Researcher: The surface this minibinder covers, on a virion structural protein from an unclassified Caudoviricetes phage, spans a helix, nearby strands and their adjoining loops.

The target sequence is MLSFDNGVGTEFIALNRLPEYMRTDYESSKFSNAVRDGTIACEYGHPKLTGNAETDYKRATSINCNNGAALVIGIDPVHEKAKLIGFNVYIRPFGPFHDRIHAMIKKGIPMRLGVRGLKNADGILKEIITFDILSD

The starting binder is LSKKVEDLTRKEKFKLVKKAYGLLMDGDPDAIPELSDEEAEDLLDNSPDFVIEFLKRMFTQKEIDEILSQ

Folding the sequences together gives this model.
Amino acid sequence: MLSFDNGVGTEFIALNRLPEYMRTDYESSKFSNAVRDGTIACEYGHPKLTGNAETDYKRATSINCNNGAALVIGIDPVHEKAKLIGFNVYIRPFGPFHDRIHAMIKKGIPMRLGVRGLKNADGILKEIITFDILSD
Amino acid sequence: LSKKVEDLTRKEKFKLVKKAYGLLMDGDPDAIPELSDEEAEDLLDNSPDFVIEFLKRMFTQKEIDEILSQ
Repeated sequence: MLSFDNGVGTEFIALNRLPEYMRTDYESSKFSNAVRDGTIACEYGHPKLTGNAETDYKRATSINCNNGAALVIGIDPVHEKAKLIGFNVYIRPFGPFHDRIHAMIKKGIPMRLGVRGLKNADGILKEIITFDILSD
Repeated sequence: LSKKVEDLTRKEKFKLVKKAYGLLMDGDPDAIPELSDEEAEDLLDNSPDFVIEFLKRMFTQKEIDEILSQ
């Protein structure tokens, strides 16, 4: 669940929701570099899939800025008793859904991050694309 | 012995594509189903360059070698 303070949303993402490379190489990972470069936008909701494998792969592995709701501004490791247990993900409202996100904060409507990524047929998460903002 | 993804046979690519395909949308109740045989054949027939790039993204060479040795 996202917790907002001074316009910054924070949510803890447990390690089992993240690819294995985040356990050992998170600081040098492609995703962490993209976060530092300011290129990881959150979309408002997960993309709608068509049922066509190639089309859905291309949509899921891209970020549509026309559906942008926030930027990922940080991703920091969290340890418990010297063991990595997950990451705090920091977001700032941004893009076409900026005002809607602020209105939802003001009304106290709960929001959470949904991991969007690639997994194989065995369910092993291979890559993170982004976190989308989910409301229910 | 290592094979480049570009040099794999159609049968080898089919086997790998079936094991590779999956999307994660956390908190979505509709799980994305496994790729059917028909969907995999369609990708191989109609999107061969996509298949090559996809397999390179989803597997290390070691994983390819392991899967194809089974």

Modeller: Every structure and binding effect we discuss is computed, and none is measured experimentally. The binder loop from Y21 to D26 runs along a target strand, while binder helix 3 meets the target helix carrying E54 and Y57.

Researcher: Binder L23 touches target D56, Y57 and A60, and binder S47 hydrogen-bonds to target E54. What do L23V and S47E do?

Modeller: The mutant ranks far worse than the start. V23 reaches only target A60, and E47 pairs with target K58 instead of E54. Reduced packing may contribute, but the replacements are not separated.

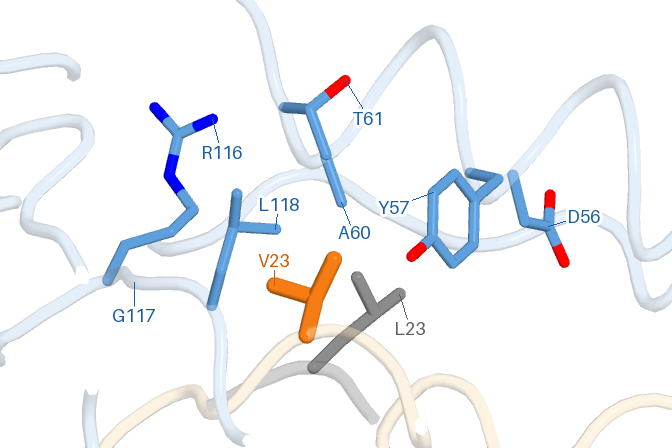
L23V near target D56, Y57 and A60, with the old side chain gray, the new one orange and target residues blue. Throughout, dashed lines are the polar contacts of just the one model drawn; some don't hold up in repeat predictions, and the text doesn't count them.

Researcher: Binder F50 lies against target E54 and Y57, and binder E63 forms a salt bridge with target K126. How about F50Q with E63W?

Modeller: Predicted binding is greatly reduced. No reliable pose emerges, though losing aromatic packing and a charge pair together is a plausible cause.

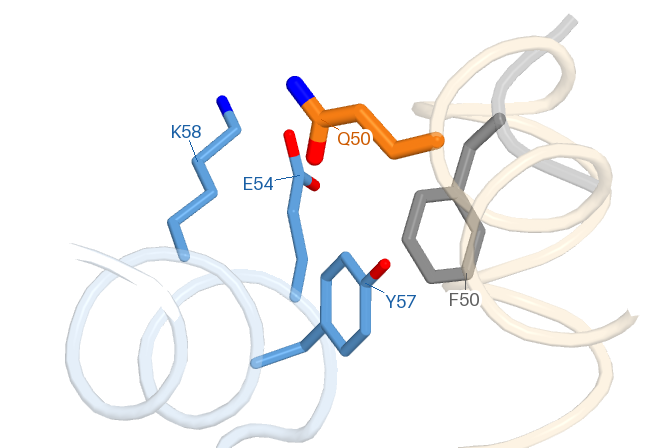
F50Q beside target E54, Y57 and K58.

Researcher: Binder Y21 rests on target A53 and hydrogen-bonds to its backbone, while binder L43 touches target E54. What of Y21D with L43A?

Modeller: This is a far poorer predicted binder, with uncertain placement. Both side chains shrink, probably giving up contact with the target helix.

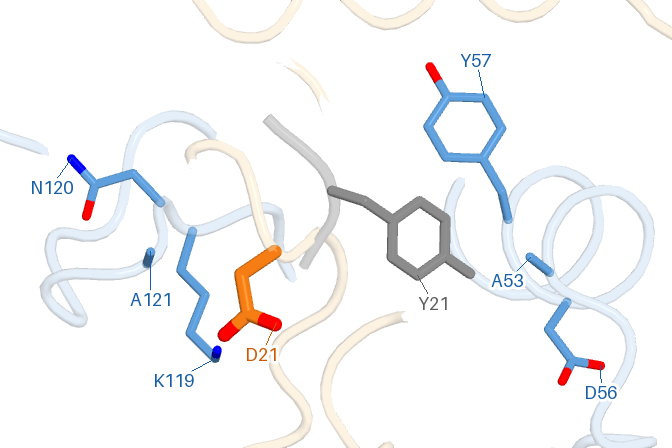
Y21D near target A53, D56 and Y57.

Researcher: And K19W with L24E? Binder K19 and L24 make backbone hydrogen bonds to target A121 and G117 respectively, and the leucine contacts target V115, G117 and L125.

Modeller: The predicted effect is negative. The backbone bonds survive, and E24 gains a salt bridge to target K119 but leaves V115. A carboxylate may suit this nonpolar patch poorly, although W19 could also contribute.

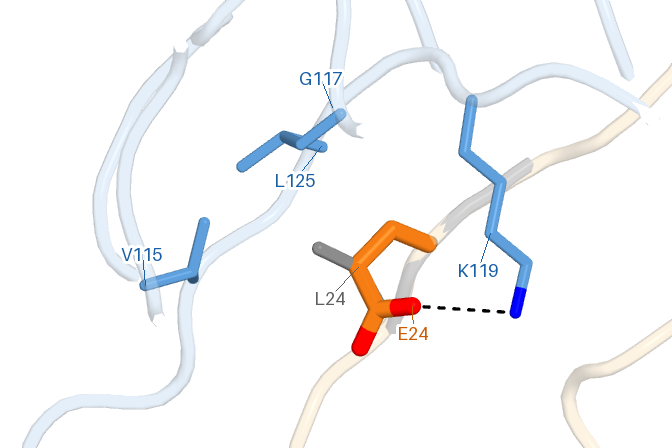
L24E among target V115, G117, K119 and L125.

Researcher: What about L43Y with F50K, replacing binder residues that both lean on target E54?

Modeller: The pair is predicted to be severely damaging, and the binder cannot be placed with confidence. Lysine could pair with glutamate, but perhaps that cannot replace a ring against target Y57.

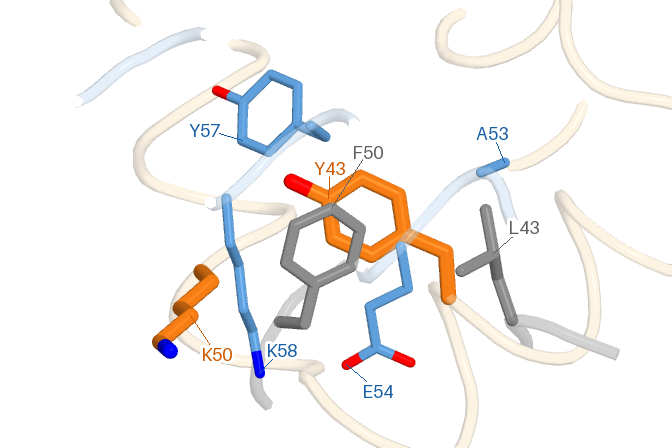
F50K and L43Y near target A53, E54, Y57 and K58.

Researcher: Binder G22 shares a backbone hydrogen bond with target K119. Suppose G22A comes with F50M, replacing the ring beside target Y57?

Modeller: It ranks far worse, without a dependable pose. Alanine restricts the backbone more than glycine, and methionine lacks a flat face; either might matter.

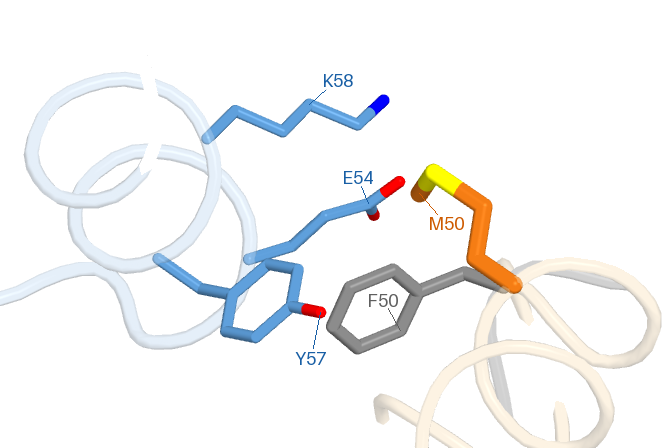
F50M, laid onto the earlier design's pose, beside target E54, Y57 and K58.

Researcher: How do Y21W and L35Q fare? Binder Y21 hydrogen-bonds to target A53, which binder L35 only grazes.

Modeller: Predicted binding is sharply reduced. W21 spreads over target G51, N52, A53 and D56 without that bond. The pose shifts, the backbone bond to target A121 disappears, and the one to target K119 passes from binder G22 to L23. The larger ring may displace the loop.

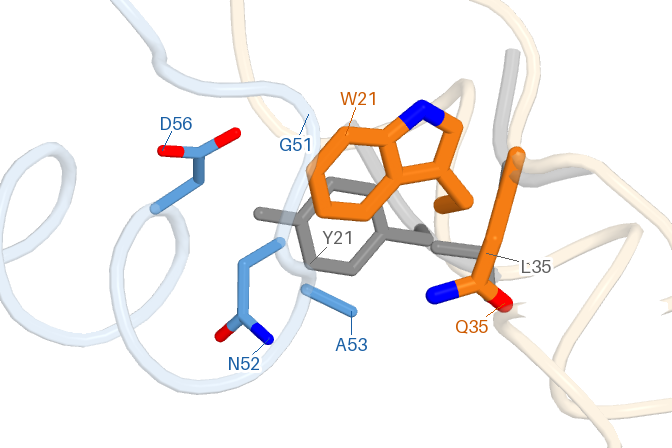
Y21W and L35Q near target G51, N52, A53 and D56, with the old binder laid onto the new pose.

Researcher: What happens with L24Y and S47R, where the leucine covers target V115, G117 and L125 and the serine bonds to target E54?

Modeller: That mutant is a poorer predicted binder. Y24 trades packing on target G117 for K119. R47 forms a salt bridge with target E54 but approaches the positive K58, and binder L43 loses its contact. Repulsion or altered packing could be responsible.

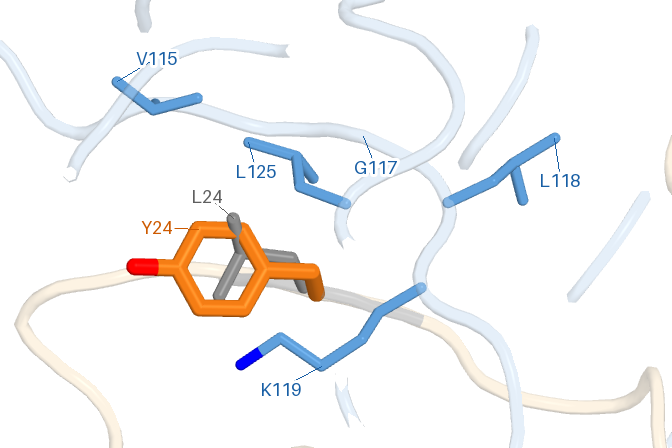
L24Y among target V115, G117, K119 and L125.

Researcher: Binder D26 forms a salt bridge with target R17, touches target G114 and V115, and bonds through its backbone to target H46 and V115. What does D26E do?

Modeller: Predicted binding is improved, making this the running best. E26 keeps those contacts and adds a hydrogen bond to the backbone of target V115. Its extra methylene probably gives the carboxylate the necessary reach.

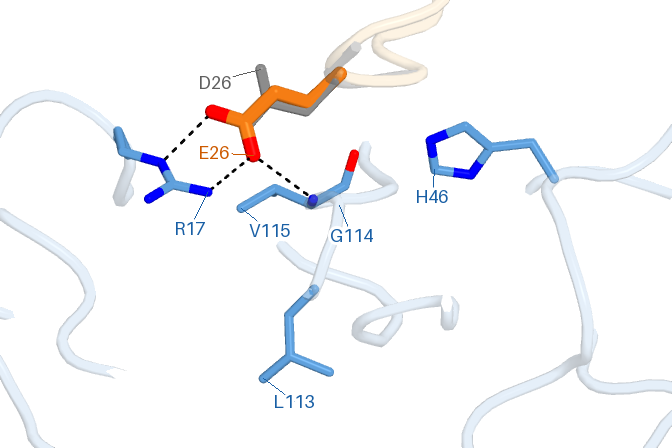
D26E near target R17, H46, G114 and V115.

Researcher: On that background, what about L24F alone, at the leucine's site on target V115, G117 and L125?

Modeller: It ranks worse. F24 keeps its backbone bond but packs against target K119 instead of G117. Binder L23 gains target L49, while binder M25 loses target A60, so the ring may fit this loop awkwardly.

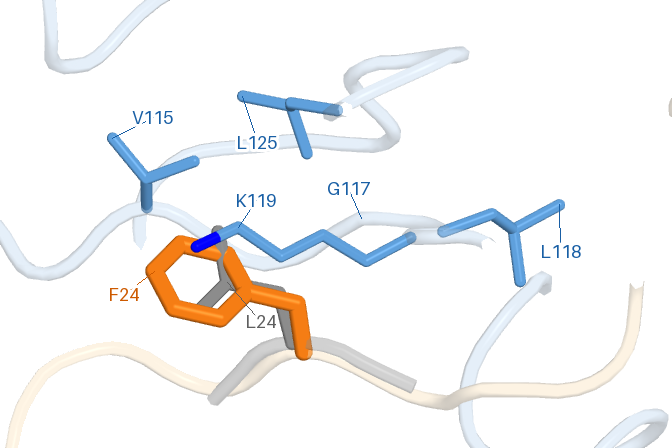
L24F among target V115, G117, K119 and L125.

Researcher: And L24F at that same patch together with A20G? Binder A20, in helix 1, only brushes target K119, N120 and A121.

Modeller: The combination is predicted to be advantageous, and both replacements join the running best. F24 again touches target V115, K119 and L125, while G20 makes little contact. Target Y57 gains packing from binder Y21 but loses its hydrogen bond from binder R57. With F24 present, A20G makes the difference. The contacts do not clearly explain why; glycine's flexibility might help accommodate the ring.

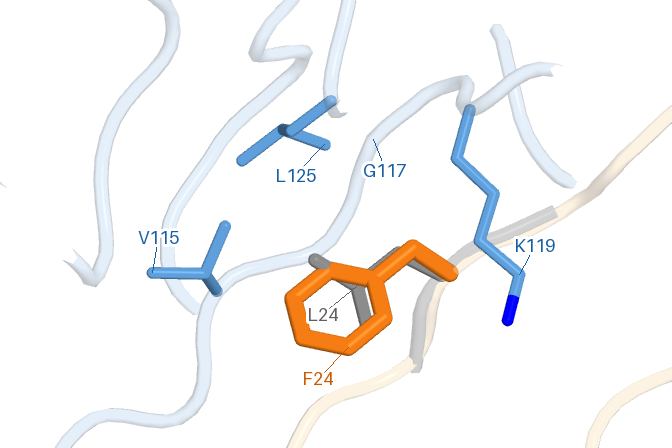
L24F beside target V115, G117, K119 and L125.

Researcher: Binder L23 now contacts target L49, D56, Y57 and A60, and binder S47 still bonds to target E54. What of L23I with S47R?

Modeller: Predicted binding is essentially unchanged, so the running best stays. I23 retains only target D56 and A60, while R47 pairs with target E54 close to K58. Gains and losses may cancel.

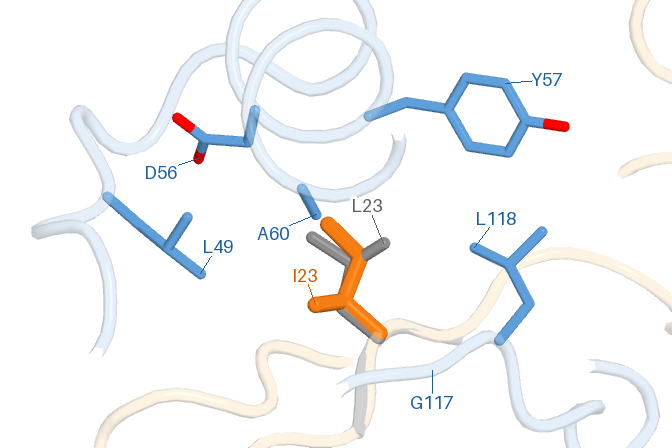
L23I near target L49, D56, Y57 and A60.

Researcher: How about Y21F with F50Y? Binder Y21 touches target A53 and Y57, and binder F50 touches target E54 and Y57.

Modeller: The predicted effect is strongly negative. F21 loses the hydrogen bond to target A53 and hardly meets the target, whereas Y50 keeps the old contacts. This suggests the hydroxyl of binder Y21 matters, without isolating it.

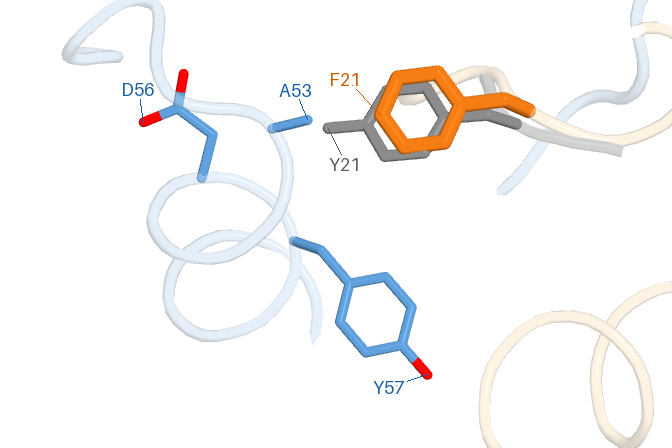
Y21F beside target A53, D56 and Y57.

Researcher: Binder F24 sits on target V115, K119 and L125, and binder M25 on target H46, P47, L49 and R116. What follows from F24I with M25F?

Modeller: The pair is predicted to be tolerated, ranking about level, and is not carried forward. I24 loses target V115 while F25 adds target A60, possibly an even exchange of hydrophobic contact.

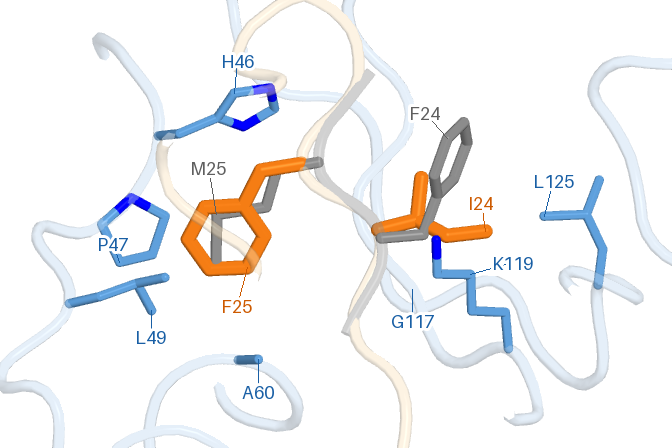
M25F and F24I near target H46, P47, L49, A60, K119 and L125.

Researcher: What does E26Q do, given that binder E26 engages target R17 and the backbone of target V115?

Modeller: Predicted binding is reduced. Q26 still touches target R17, but the salt bridge and the extra hydrogen bond vanish. Since size hardly changes, the carboxylate seems to be what counts.

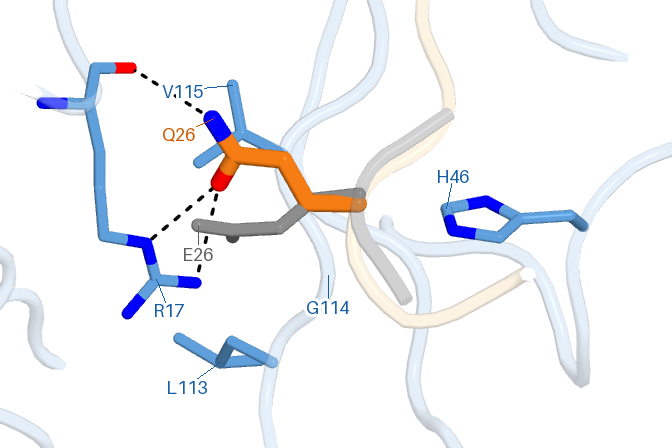
E26Q near target R17, H46, G114 and V115.

Researcher: And L23F with F54M? Binder L23 lies among target L49, D56, Y57 and A60, and binder F54 also meets that tyrosine.

Modeller: This is a better predicted binder and becomes the running best. Both positions keep their contacts, and F23 takes over the backbone bond to target K119 from binder G22. Binder F24 adds target G117 and L118, and binder F50 adds target K58. The interface may settle more snugly, though neither replacement can be credited alone.

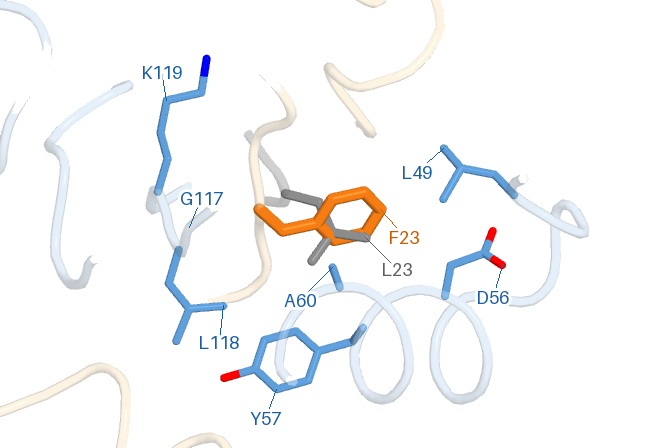
L23F among target L49, D56, Y57, A60 and K119.

Researcher: Binder F24 now covers target V115, G117, L118, K119 and L125, and binder F50 covers target E54, Y57 and K58. What about F24Y with F50R?

Modeller: The mutant ranks far worse. Y24 loses packing on target G117 and L118, and binder F23 loses its backbone bond. R50 pairs with target E54 but lies near K58, so repulsion may compound a looser loop.

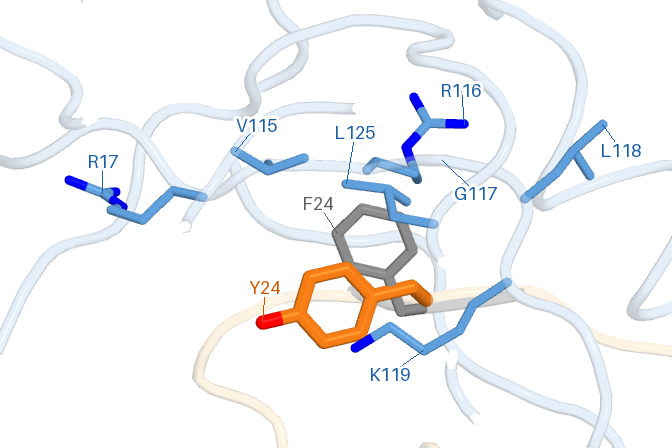
F24Y near target V115, G117, L118, K119 and L125.

Researcher: Starting from those same contacts, how does F24M with F50R fare?

Modeller: It is predicted to be highly damaging. M24 also gives up packing on target G117 and L118. R50 sits by target E54 and K58 but leaves Y57, and binder M58 loses target Y57 and its hydrogen bond to target K126. The shared arginine is a suspect, although both mutants also remove binder F24.

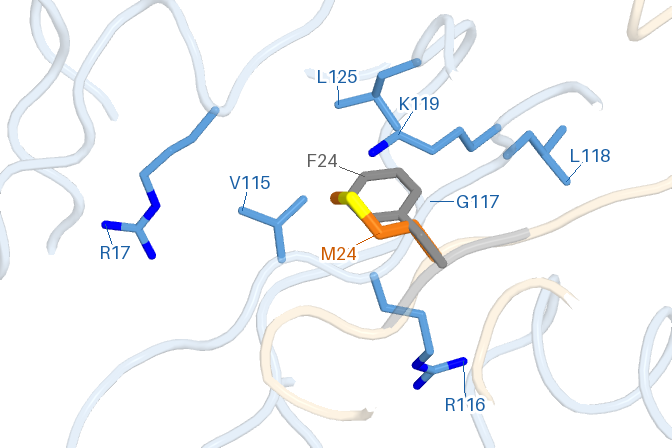
F24M near target V115, G117, L118, K119 and L125.

Researcher: Which design is best overall?

Modeller: The one carrying A20G, L23F, L24F, D26E and F54M, which ranks far better than the start and has a confidently predicted interface.

Its sequence is LSKKVEDLTRKEKFKLVKKGYGFFMEGDPDAIPELSDEEAEDLLDNSPDFVIEMLKRMFTQKEIDEILSQ

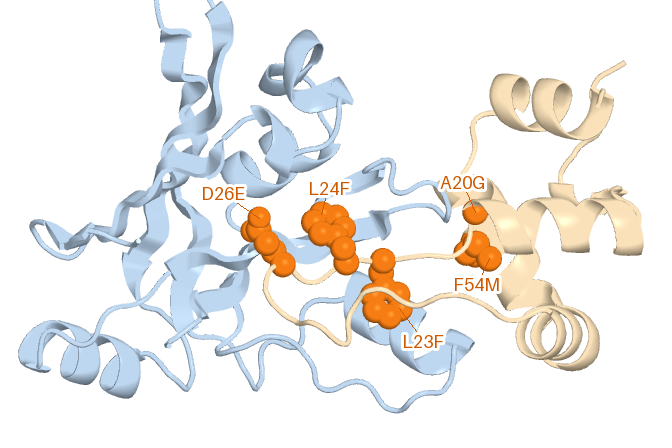
The final complex, with the target pale blue, the binder pale orange and side chains that differ from the start as orange spheres.

Researcher: What does this target want from a binder?

Modeller: The predictions favor a loop that hydrogen-bonds to the backbone of target V115, G117 and K119, with hydrophobic side chains at binder positions 23 to 25 and glutamate at 26 facing target R17. Context matters: binder F24 is favored alongside G20, and F23 alongside M54.

Against the target helix, they favor keeping tyrosine at binder position 21 and phenylalanine at 50. Every mutant altering either ranks far worse, though each carries another replacement too. Binder R57 and E63 retain salt bridges to target E127 and K126 respectively. The predictions argue against neutralizing binder position 26 and, less directly, against shrinking 23 or placing a charge at 21, 24 or 50.